A protein surface crowded with carboxylates poses an awkward problem for a binder. Acidic side chains are well solvated, so a salt bridge to one must repay the cost of displacing water, while any nonpolar patches among them call for different partners altogether. The endoribonuclease YbeY from Eubacteriales presented such a site, with glutamates along its strands, aspartates in and beside a loop, and hydrophobic residues in between.

Target sequence: MLEIYNADKESEKLIKKVYKAALKYFSQKDIFEVEIEIVDKDEIQSINKEARGVDAVTDVLSFPNLEIRKNLPVKKSDFPLDVDPDSGKLLLGETVMCMDKILEQSEEFGTTPEREAGYLFLHSLLHLFGYDHMEDDEKAEMREKEEEILKTIGLSR

The starting design was a 72-residue minibinder that met the site with two helices and the loop joining them.

Starting sequence: QNFSFSSAASKSEYRILLALLAEVNAEIEIVRSRSRRARGSDSERARQLRKALRALLRKKRQIKRKIAAAAR

All structures and outcomes here were computed, with a model's score for the interface standing in for any experiment. Each trial made one or more swaps in the running best and was compared with it.

Trial 1 made R47L and R50K in the second helix, and scored far below the starting design. R47 had formed a salt bridge with the target's E43, while R50 had lain against its Y5 and paired with its E37. Leucine gave up a charge and lysine shortened the reach of another, but with no reliable pose, neither could be singled out.

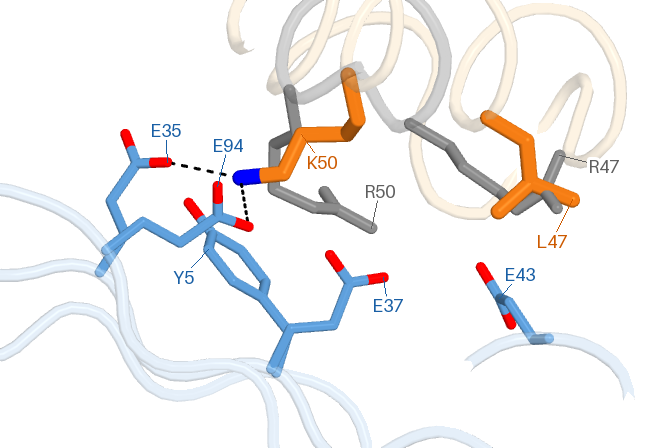
R47L and R50K near the target's Y5, E37 and E43, with old side chains in gray, new ones in orange and target residues in blue. In every panel, a dashed line is a polar contact in that particular model; only those that persist from model to model count as bonds in the text.

Trial 2 tried L57Y, also in the second helix, and predicted affinity was lower. Leucine had nestled against the target's F63, N65 and G93. Tyrosine instead reached the target's L91 and hydrogen-bonded to its E35, and the binder's R36 and R39 lost salt bridges. The larger ring probably fitted this spot poorly.

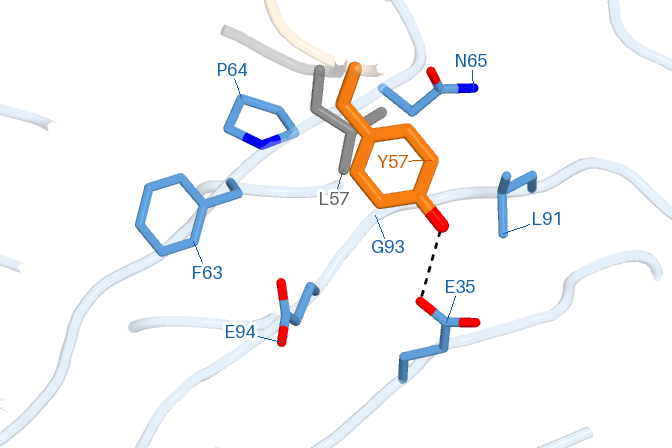
L57Y among the target's E35, F63, N65, L91 and G93.

In trial 3, I28V and R32V in the first helix left the design far less likely to bind, by the model. I28 had only grazed the target, whereas R32 had paired with the target's E33 and D84 and rested on its L91. No dependable pose emerged, though the lost arginine was the likelier cause.

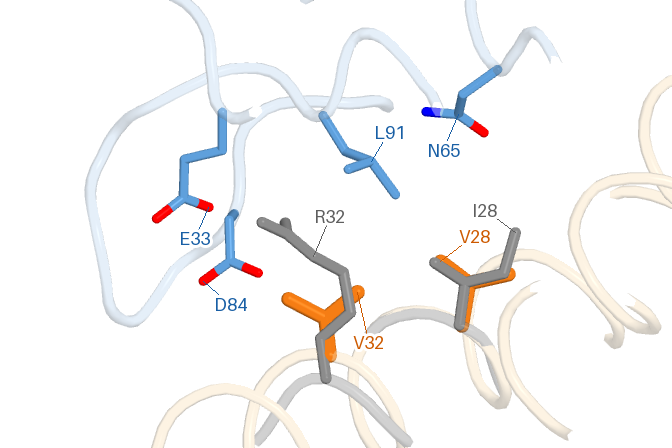
I28V and R32V, laid onto the earlier pose, near the target's E33, N65, D84 and L91.

Trial 4 combined R32N, R54Q and K60R, and was far inferior by the score. Besides removing R32 again, it took away R54's salt bridges to the target's E37 and E94 and altered K60, which had engaged the target's N65 and D82. The model could not place the binder with confidence, and the swaps' effects were inseparable.

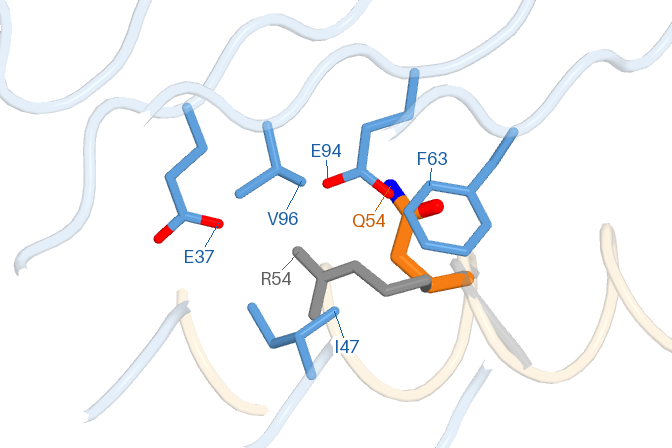
R54Q, laid onto the earlier pose, near the target's E37, I47, F63 and E94.

R39K and K60H, in trial 5, were predicted to destabilize the complex. In the binder's loop, K39 left the target's E3 for its Y5 and the backbone of its I4. H60 kept a hydrogen bond to the target's N65 but, being shorter and mostly neutral, made no salt bridge to its D82. The pose shifted, and the binder's R36 lost the target's D84 and D86.

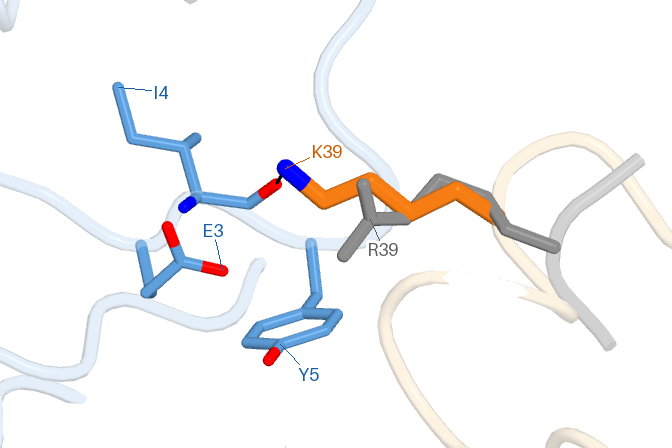
R39K beside the target's E3, I4 and Y5, with the old binder laid onto the new pose.

Trial 6 paired S35H with R47I and scored far below the running best. S35, in the first helix, had merely brushed the target's Y5. As in trial 1, a nonpolar residue replaced the arginine that met the target's E43 and no trustworthy pose remained, casting suspicion on position 47.

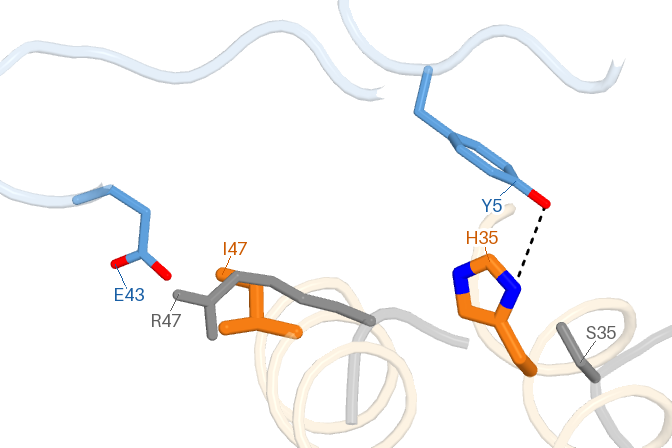
S35H and R47I near the target's Y5 and E43.

With N25T in trial 7, predicted affinity was higher. Asparagine, in the first helix, had hardly reached the target's L81 and D82, but threonine packed against both. Its methyl group plausibly suited the leucine better than an amide did. This became the running best.

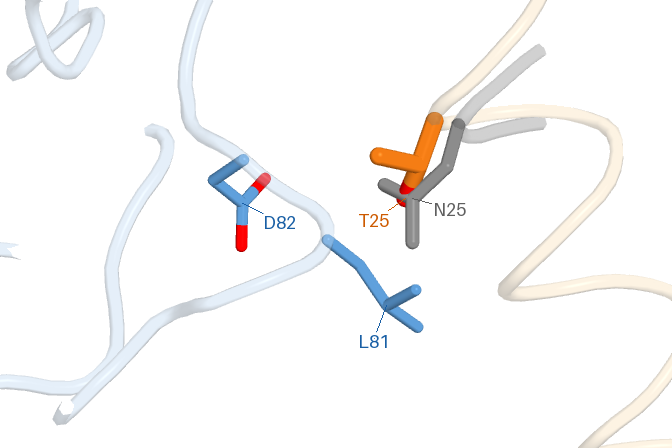
N25T beside the target's L81 and D82.

Trial 8 introduced R50E and K64P, and the design was much less likely to bind, by the model. No convincing pose was found, and either swap could have been responsible. Glutamate put a negative charge where arginine had paired with the target's E37. Proline could distort the second helix, where K64 had hydrogen-bonded to the backbone of the target's N65.

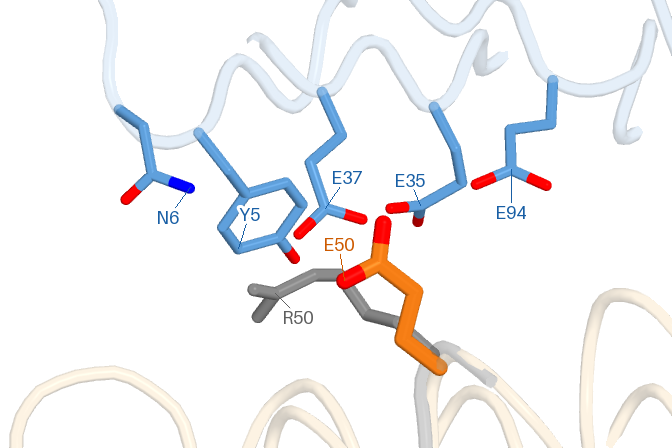
R50E, laid onto the earlier pose, near the target's Y5, E35 and E37.

Trial 9 made E29L and K64F, which together were predicted to stabilize the complex. E29 had touched P85 in the target's acidic loop, and leucine lay against that loop's D84, perhaps relieving repulsion. F64 gave up lysine's hydrogen bond but still leaned on the target's E67. Neither was tested alone, and both were carried forward.

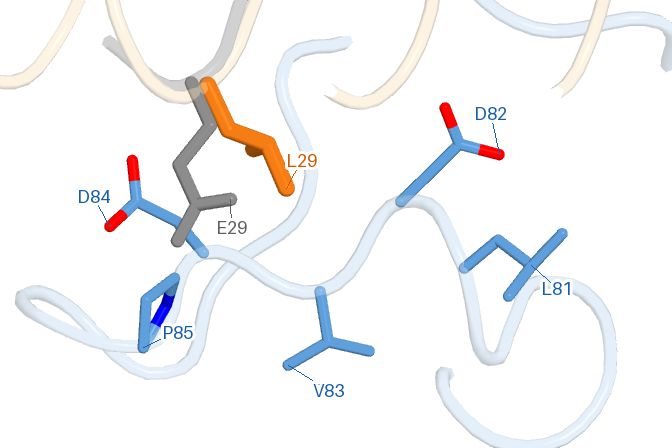
E29L against the target's stretch from L81 to P85.

R50F and F64I, in trial 10, scored below the new running best. F50 still covered the target's Y5 and touched its E37, but could form no salt bridge. I64 retained contact with the target's E67, although the binder's K60 stopped packing against the target's N65. The missing charge seemed the more probable explanation.

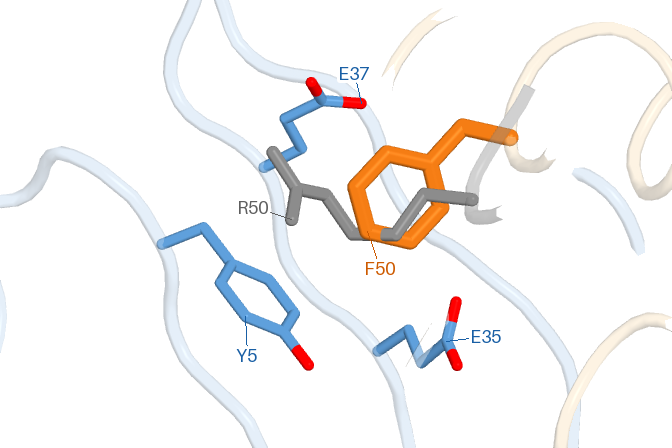
R50F beside the target's Y5, E35 and E37.

Trial 11, A55M, left predicted affinity about the same. Alanine had made no lasting contact from the second helix, and methionine only skimmed the target's E50, apparently burying too little surface to matter. The swap was not kept.

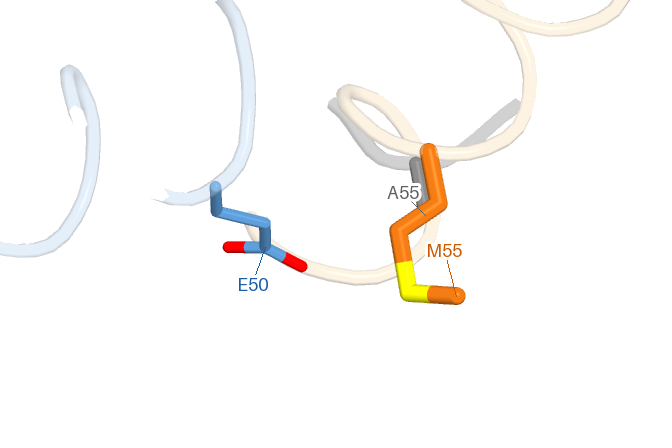
A55M near the target's E50.

In trial 12, R39H and F64N scored level with the running best and were set aside. Histidine traded a salt bridge with the target's E3 for packing on its Y5, and asparagine lay against its E67 as phenylalanine had. Unless the effects cancelled, both positions were fairly tolerant.

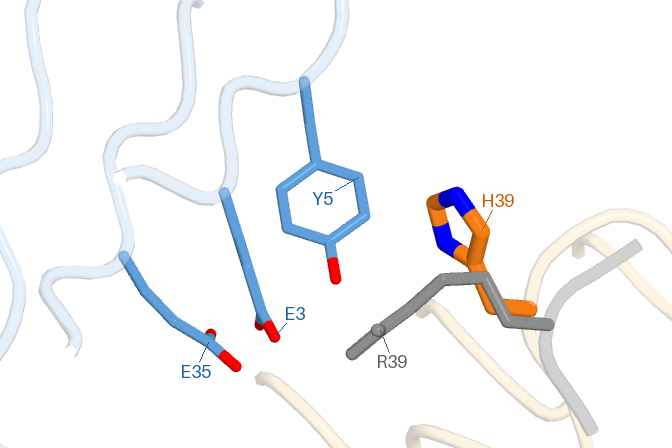
R39H near the target's E3, Y5 and E35.

L53Q, in trial 13, was neither superior nor inferior by the score. This second-helix residue exchanged nonpolar contact with the target's L91 for a hydrogen bond to its E35. The trade appeared even, and leucine stayed.

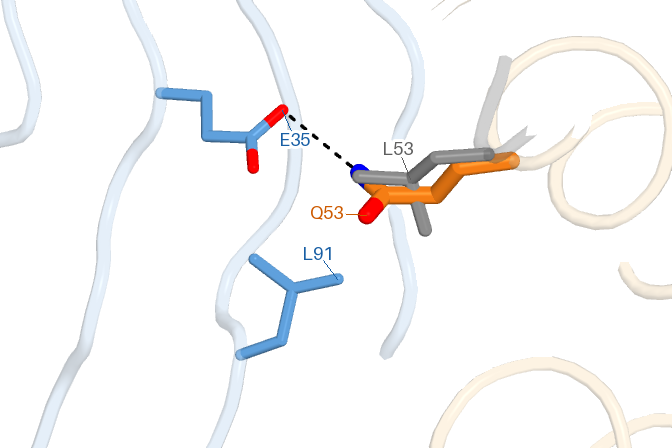
L53Q with the target's E35 and L91.

Trial 14 brought together R50F, R54Y and F64Y, and predicted affinity was lower. Y54 packed against the target's I47, F63, E94 and V96, and Y64 stayed on its E67. Yet neither position 50 nor 54 could now offer a charge to the target's E37. The binder's R32 and R39 switched acidic partners, seemingly without making up the loss.

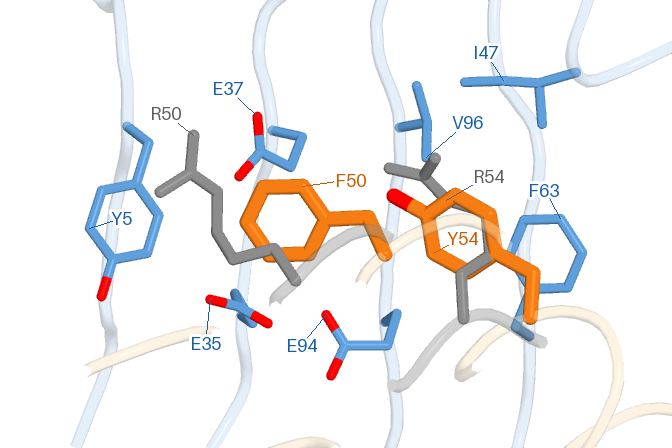
R50F and R54Y near the target's Y5, E37, I47, F63, E94 and V96.

Trial 15 made L20Q, R54F and R61S, with no clear change in predicted affinity. Position 20 stayed out of the interface, and S61 lost arginine's salt bridges to the target's E67 and D132. F54 packed much as tyrosine had, while the binder's R32 took up the target's E94 and R39 its E37. With R50 also present, these acids still had partners, which may explain why an aromatic was tolerated. None of the swaps was kept.

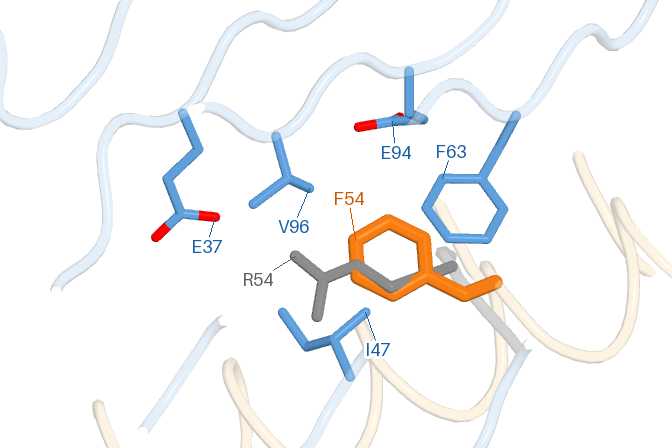
R54F among the target's E37, I47, F63, E94 and V96.

Trial 16 combined S35H, R39K and R58V, and was superior by the score. H35 lightly touched the target's E3, Y5 and E35, and K39 preserved the salt bridge to its E3. In the second helix, V58 kept contact with the target's F63 but gave up its A51 and a hydrogen bond to the backbone of its E50. These contacts did not explain the gain. All three swaps were carried forward, suggesting that S35H and R39K had earlier suffered from their accompanying swaps.

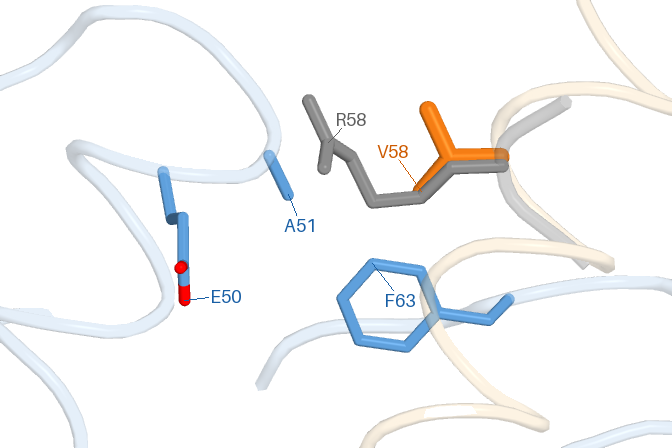
R58V near the target's E50, A51 and F63.

A22R and A52E, in trial 17, scored about even with the running best and were not adopted. R22 reached further onto the target's L81 than alanine had, but found no acidic partner. Position 52 remained clear of the target.

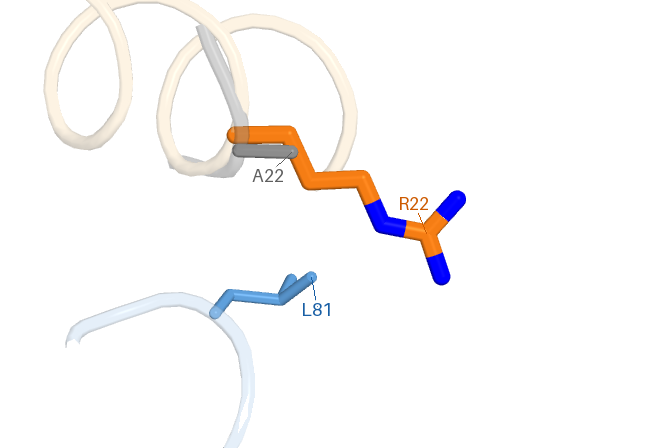
A22R beside the target's L81.

Trial 18 tried I28F and K60F, and was predicted to destabilize the complex greatly. K60 had hydrogen-bonded to both the side chain and backbone of the target's N65 and paired with its D82, which phenylalanine's ring could not do. Added bulk at position 28, near the target's N65 and L91, might also have interfered, but the pose was too uncertain to tell.

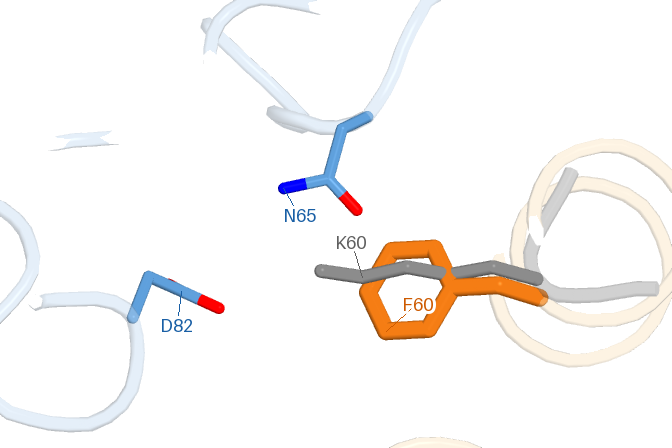
K60F near the target's N65 and D82.

The best design overall came from trial 16 and carried N25T, E29L, S35H, R39K, R58V and K64F. It scored far above the start, with a confidently predicted interface.

Final sequence: QNFSFSSAASKSEYRILLALLAEVTAEILIVRSRHRRAKGSDSERARQLRKALRALLVKKRQIFRKIAAAAR

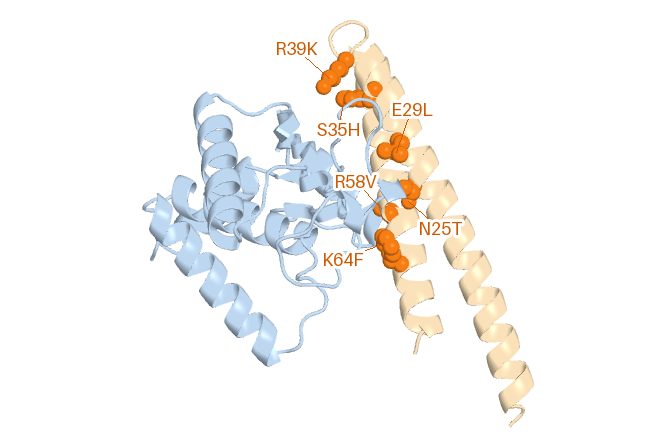
The final complex, with the target in pale blue, the binder in pale orange and side chains that differ from the start as orange spheres.

For this target, the predictions favored long, basic side chains facing the acids. The binder's R32 served the target's E3, E33 and E35, R36 its E33, D84 and D86, R50 its E37, and K60 its N65 and D82. Every trial that replaced R32, R47, R50 or K60 scored lower, although none changed one alone and R47 was not among the final contacts. R54 supplied both charge and packing, and phenylalanine passed there in a design where other arginines covered the target's E37 and E94.

Between the charges, the model preferred modest side chains: threonine at 25 against the target's L81, and leucine rather than tyrosine at 57 against its F63. Leucine at 29 and valine at 58 each belonged to a favorable combination, while positions 39, 53 and 64 allowed some variety. The predictions argued against stripping charge from the core salt bridges, placing acids opposite the target's acids, and putting proline in the second helix.